# Substitutions in a minibinder against an Enterococcus DUF3958 family protein

A phenylalanine at the end of a helix, just before a short loop, marks one end of the binding site on the target, a DUF3958 family protein from Enterococcus. Both helices of an 87-residue minibinder lie along this mostly helical site. All structures and binding effects here are model predictions, and experiments might show otherwise.

Target sequence (possibly a single domain): MSNENKTINQWDELSLEERKIENAMDEATEMKRKIARIEDEYEELFAHTTHLAERLDKFSKNESDRYLFEDIQWQIRQKQKDVFHYLEDEKDTLQKELKELEDRDNEIFYEKKKMLVEEEYDGN

Starting binder: MAKEEIKKILRAIPEAFEDFLDRSHKILKELLDVLRKKAKKKGDEEEVEKKYDGLKKAAKDFEDIIEKLLDAAEKFVKEEEEEEKKK

Folding the sequences together gives this model.
């Protein structure tokens, strides 16, 4: 294989990788957006359910009733913590992935620019 | 009046959960499908499935909370009906 064919193949390989990276970045960004929407839905659900429990608690007549609603509100808070812990962990994972993809995308950009500059100086 | 307010709450509890399912089901499924595909590529399938099982379990456990609220509302309706009979 000649050096010209090797350089052309390297340029094509970098361009293919660049396209794959751009697609992966778009997908990760969309996943972060979906996670944000899910967080909003869970927050609304937890708030609404808490409000309904508070309305019912107004009809409590003894300590057993009041303990029941204290336990329900505690369970809501624990499930909210569990859900958000998982979702925040996934957002952190996606953010790390985006950083790595951005770094690699920048490396490819400079590698291609370097190949263009070297082609100019080698004359032809 | 108390009975009517409690019955409004009794109807509202399942509606809130149904609204959550309707709005969130498609988004959650799309998220899970994408994350499972990524896990197959990276070989992290077991860890991703543990995270998804955690989210699914949280939704299932929330059904138990809903049931407790429904039971309390039904109890309060019965108590109000018994008080009306004594009058």
């Amino acid at each position: 294989m000649s050096n010209e064919n090797k350089t052309i193949n390297q340029w094509d390989e970098l361009s293919l990788e660049e396209r794959k990276i751009e697609n992966a970045m778009d997908e990760a960004t969309e996943m972060k957006r979906k996670i944000a929407r899910i967080e909003d839905e869970y927050e609304e659900l937890f708030a609404h359910t808490t409000h309904l429990a508070e309305r019912l608690d107004k009809f409590s007549k003894n300590e057993s009733d009041r303990y029941l609603f204290e336990d329900i509100q505690w369970q809501i808070r624990q499930k909210q913590k569990d859900v958000f812990h998982y979702l925040e962990d996934e957002k952190d994972t996606l953010q790390k992935e985006l950083k790595e993809l951005e770094d690699r995308d920048n490396e490819i950009f400079y590698e291609k620019k370097k190949m263009l500059v070297e082609e100019e100086y080698d004359g032809n | 009046m108390a009975k009517e307010e409690i019955k409004k709450i009794l109807r509202a509890i399942p509606e809130a959960f149904e609204d959550f399912l309707d709005r969130s089901h498609k988004i959650l499924k799309e998220l899970l499908d994408v994350l499972r595909k990524k896990a197959k590529k990276k070989g992290d399938e077991e860890e991703v499935e543990k995270k998804y099982d955690g989210l699914k379990k949280a939704a299932k456990d929330f059904e138990d909370i809903i049931e407790k609220l429904l039971d309390a509302a039904e109890k309060f309706v019965k108590e109000e009906e018994e008080e009306e009979k004594k009058k």

Each mutant is built on and compared with the reference, the best design so far, initially the starting binder. Residues belong to the binder unless assigned to the target.

Mutant 1 carries I13R, F62W and E80R. In the reference, I13 grazes target L52 and L56, F62 rests on target L45, F46 and T49, and E80 pairs with target K61. The mutant is predicted to underperform the reference. W62 adds target I76 and K79 and a hydrogen bond to target T49, but R80 faces a like charge and R13 sits near a leucine. These charges may outweigh the extra packing.

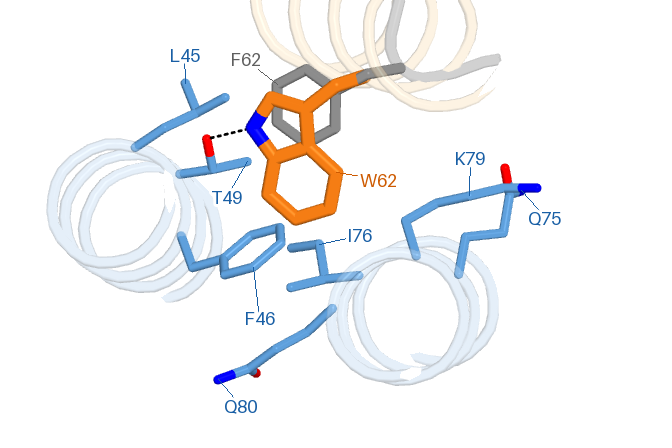
F62W with target L45, F46, T49, I76 and K79; in all close-ups the old side chain is gray, the new one orange and target residues blue. Dashes in these pictures mark polar contacts in a single prediction; the discussion ignores those that don't recur across predictions.

Mutant 2 combines I13P, A58K and E80Y. I13 and E80 start as above, and A58 brushes target V83. Predicted affinity falls sharply. K58 reaches target D82, but neither P13 nor Y80 holds a contact. Proline probably disrupts the first helix, and the salt bridge to target K61 is gone.

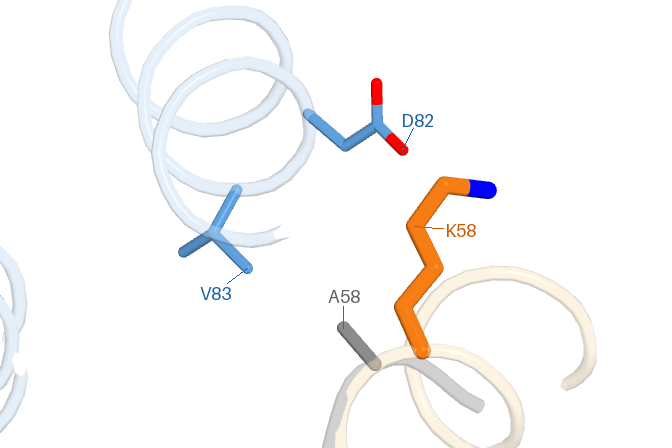
A58K beside target D82 and V83.

Mutant 3 carries L55V and F76Y. L55 lies against target V83 and Y86, and F76 among target L56, F59, D65 and F69. The model flags a large drop in affinity. V55 retains only target Y86, while Y76 keeps its neighbors and hydrogen-bonds to target S60 and D65. Burying a hydroxyl may cost more than those bonds return, though the two substitutions are not separated.

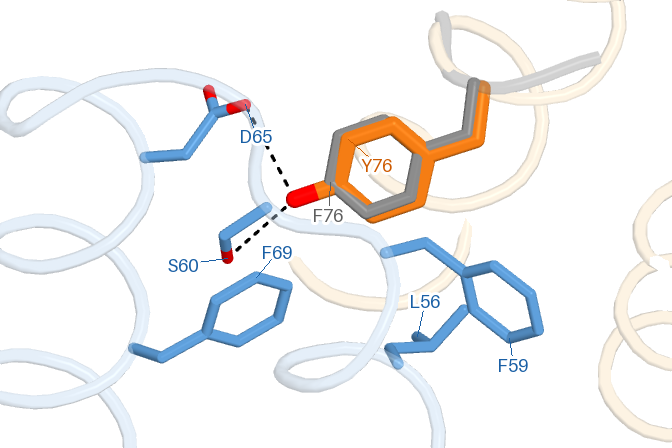
F76Y with target L56, F59, S60, D65 and F69.

Mutant 4 introduces Y52M and D61W. Y52 has no stable target contact, and D61 forms a salt bridge with target K79. The pair is classed as neutral for predicted affinity, and the reference stands. M52 makes no lasting contact either. W61 covers target F46, Q75, I76 and K79 and hydrogen-bonds to target Q75, perhaps offsetting the salt bridges lost here and at K68.

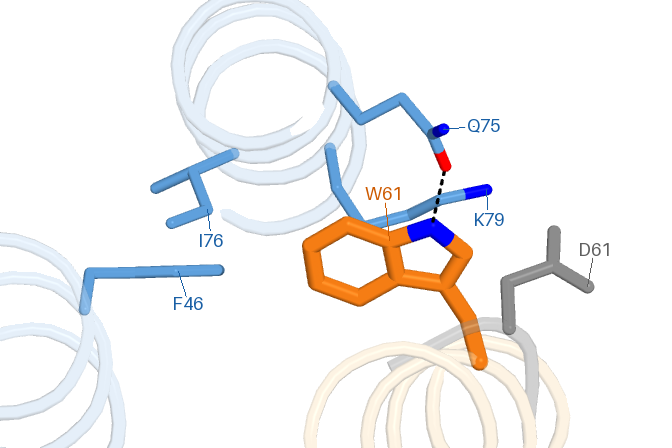
D61W against target F46, Q75, I76 and K79.

Mutant 5 carries A2M, I9T and F62K. A2 touches target F59, I9 target R55 and L56, and F62 target L45, F46 and T49. In the model, this binder performs far below the reference. No reliable pose emerges, so new contacts cannot be assigned. Lysine in the largely nonpolar patch around F62 is a plausible cause.

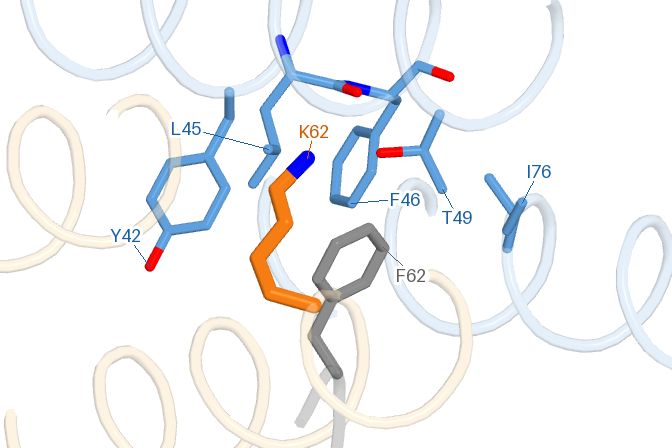
F62K laid onto the reference pose, near target Y42, L45, F46, T49 and I76.

Mutant 6 combines L28V, L55E and L69K. L28 skims target I38, L55 meets target V83 and Y86, and L69 sits among target A53, L56 and I72. With these introduced, computed affinity falls steeply. The binder cannot be placed with confidence, probably because two leucines on its hydrophobic face give way to charges that are costly to bury.

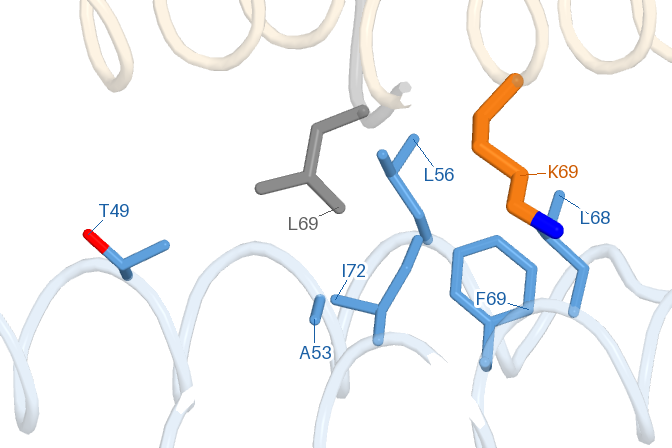
L69K laid onto the reference pose, near target A53, L56, F69 and I72.

Mutant 7 carries A58Y, A59I and K75Y. A58 lightly touches target V83, A59 has no regular partner, and K75 pairs with target D65. The prediction flags affinity as down. Y58 spreads over target D82, V83 and Y86, while I59 only grazes target Y42 and Y75 loses the salt bridge. L69 also leaves target L56, so the added bulk may unsettle the second helix.

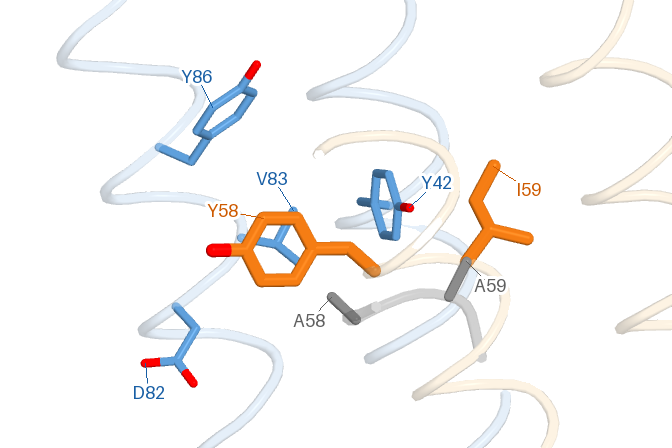
A58Y and A59I with target Y42, D82, V83 and Y86.

Mutant 8 introduces K68L and F76W. K68 lies on target I72 and pairs with target D71, and F76 contacts target L56, F59, D65 and F69. The model classes the pair as strongly affinity-reducing. L68 keeps target I72 but cannot form the salt bridge, and W76 holds only target F59. The larger ring appears poorly seated in this mutant.

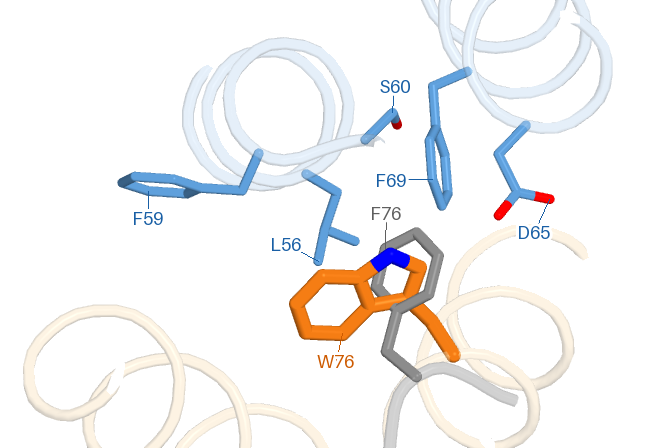
F76W near target L56, F59, S60, D65 and F69.

Mutant 9 carries K42E and L69R. K42 just reaches target E97, and L69 nestles against target A53, L56 and I72. This binder is predicted to fall far short of the reference. The pose shifts, E42 has no steady partner, and R69 pairs with target D71, keeping only target I72 of the old contacts. Together with mutant 6, this suggests that position 69 needs a nonpolar side chain.

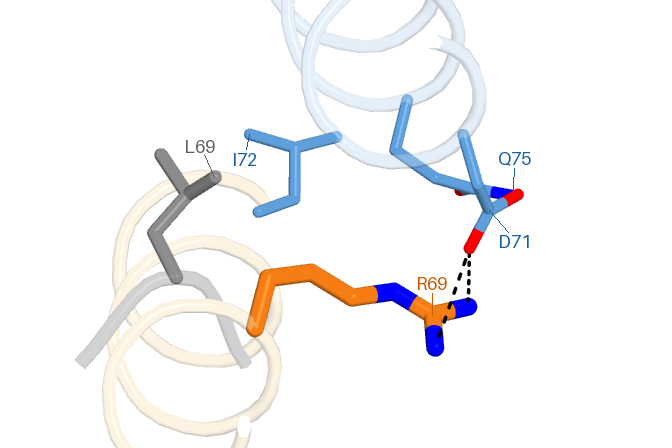
L69R with target D71, I72 and Q75, the old binder laid onto the new pose.

Mutant 10 combines F20V, K41R and F76W. F20 lies on target E41, Y42 and L45, K41 has no stable contact, and F76 sits among target L56, F59, D65 and F69. Predicted affinity rises, and this mutant becomes the reference. V20 meets target L45 and H48, R41 forms salt bridges with target E27 and E97, and W76 keeps the phenylalanine's neighbors while adding target S60. Contacts along the first helix also rearrange. The smaller V20 may let the binder settle so that tryptophan fits as it does not in mutant 8, but no single substitution can be credited.

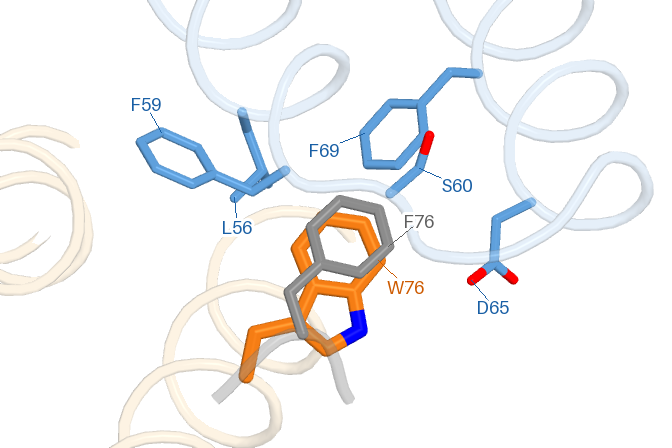
F76W among target L56, F59, S60, D65 and F69.

Mutant 11 adds I9E and A72I. In the new reference, I9 only brushes target R55 and F59, and A72 target L56. The model flags affinity as up, and both substitutions are carried forward. E9 rests on target F59, and both I72 and F17 now engage target L56. Fuller nonpolar cover of that leucine is a likely reason, though glutamate may also suit the nearby target R55.

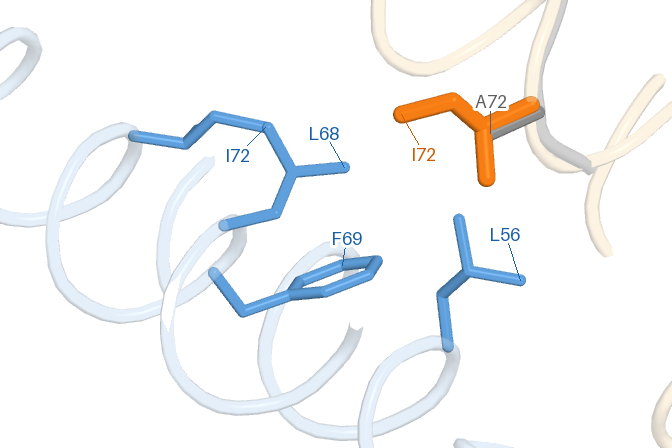
A72I with target L56, L68, F69 and I72.

Mutant 12 carries F17L and V77I. F17 covers target L52 and L56, and V77 has no steady partner. The pair is classed as neutral in the prediction and is not retained. L17 keeps only target L52, and I77 makes no lasting contact. Other residues on target L56 may make the ring dispensable.

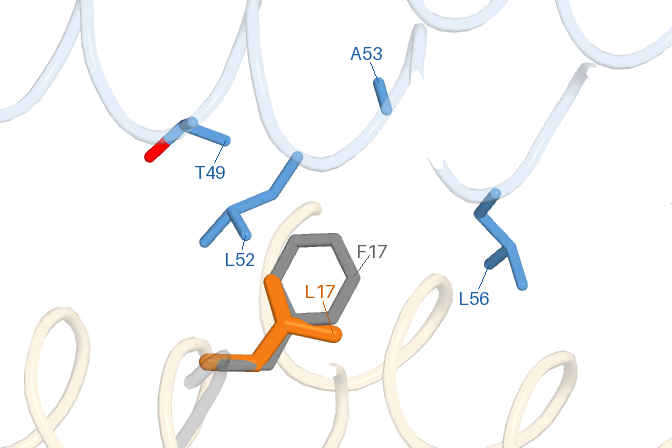
F17L near target T49, L52, A53 and L56.

Mutant 13 introduces I27T and L35A. I27 lies against target E41 and Y42, and L35 against target E90. The binder is predicted to perform like the reference, which is kept. T27 retains target Y42, while A35 loses contact. These partly polar surroundings seem to ask little of large hydrophobic side chains.

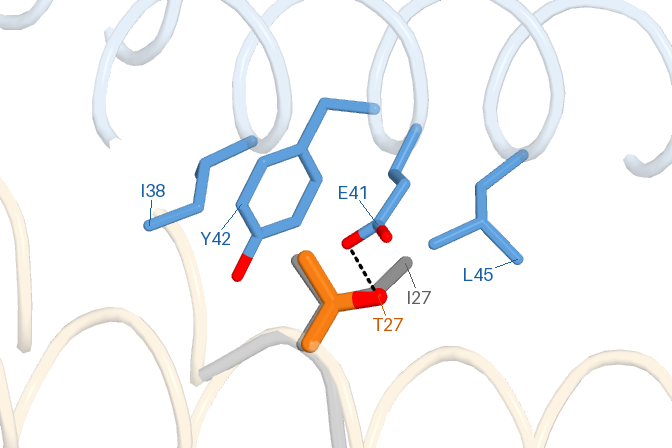
I27T with target I38, E41, Y42 and L45.

Mutant 14 combines I27T, K38L and L55V. I27 starts as above, K38 touches target M31 and L94 and pairs with target E90 and E97, and L55 meets target V83 and Y86. Modelled affinity holds steady, leaving the reference unchanged. T27 hydrogen-bonds to target E41, L38 keeps the packing without the salt bridges, and V55 again loses target V83. Tolerance of valine here points toward F76Y as the problem in mutant 3, although the backgrounds differ.

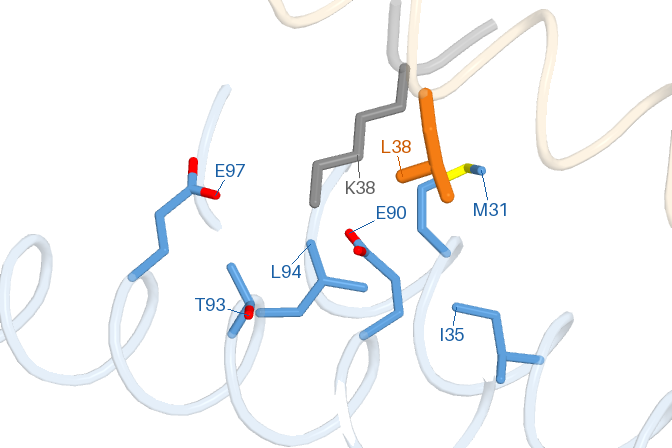
K38L with target M31, I35, E90, T93, L94 and E97.

Mutant 15 carries V34A and L35A. V34 contacts target M31, K34 and I35, and L35 target E90. The model flags affinity as flat, and neither is kept. A34 retains target M31 and K34, and A35 grazes target M31. E30 swaps its salt bridge from target R37 to target K34, suggesting an adaptable end of the interface.

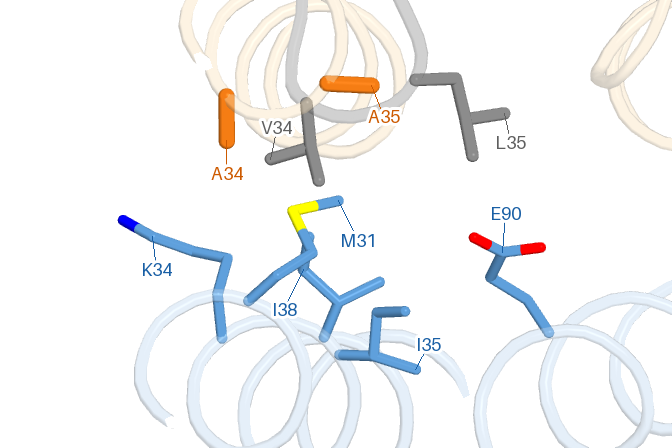
V34A and L35A near target M31, K34, I35, I38 and E90.

Mutant 16 introduces I6V, I13L and G54K. I6 rests on target F59, I13 on target R55, L56 and F59, and G54 skims target Y86. The set is classed as neutral for computed affinity and is not adopted. V6 and L13 preserve their contacts, as expected of similar nonpolar side chains, and K54 lies on target Y86 without evident benefit.

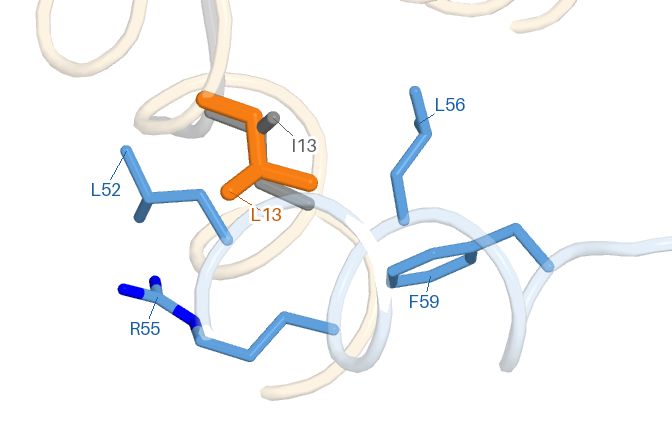
I13L with target L52, R55, L56 and F59.

The best design is mutant 11, carrying I9E, F20V, K41R, A72I and F76W. It is predicted to bind far better than the starting binder, with a confidently modelled interface.

Final binder: MAKEEIKKELRAIPEAFEDVLDRSHKILKELLDVLRKKAKRKGDEEEVEKKYDGLKKAAKDFEDIIEKLLDIAEKWVKEEEEEEKKK

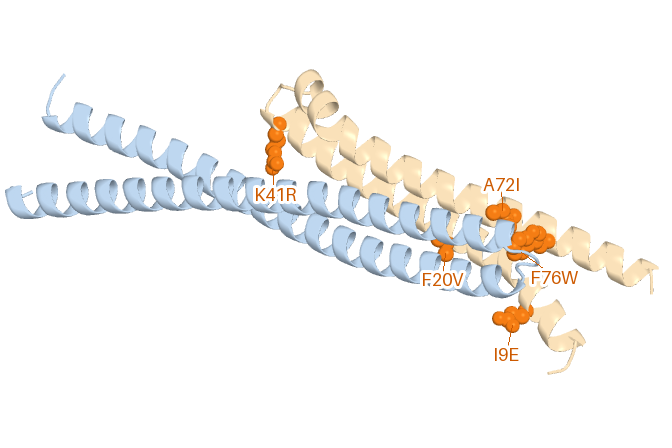
The final complex, with the target pale blue, the binder pale orange and side chains that differ from the start as orange spheres.

The predictions favor close nonpolar cover of target L56, F59 and F69, supplied by an aliphatic residue at binder position 13, leucine at 69, isoleucine at 72 and an aromatic ring at 76. Tryptophan at 76 is favored only alongside V20 and R41. They also favor phenylalanine at 62 against target L45, F46 and T49, an aliphatic residue at 55 against target Y86, and arginine at 41 near target E27. Positions 17, 27, 34, 35, 38 and 61 accept the replacements tried.

On the evidence of combined substitutions, the predictions argue against charges at 13, 55, 62 and 69, proline within the first helix, tyrosine at 76, added bulk around 58 and 59, and a positive charge facing target K61. Extra contacts or hydrogen bonds do not by themselves ensure higher predicted affinity.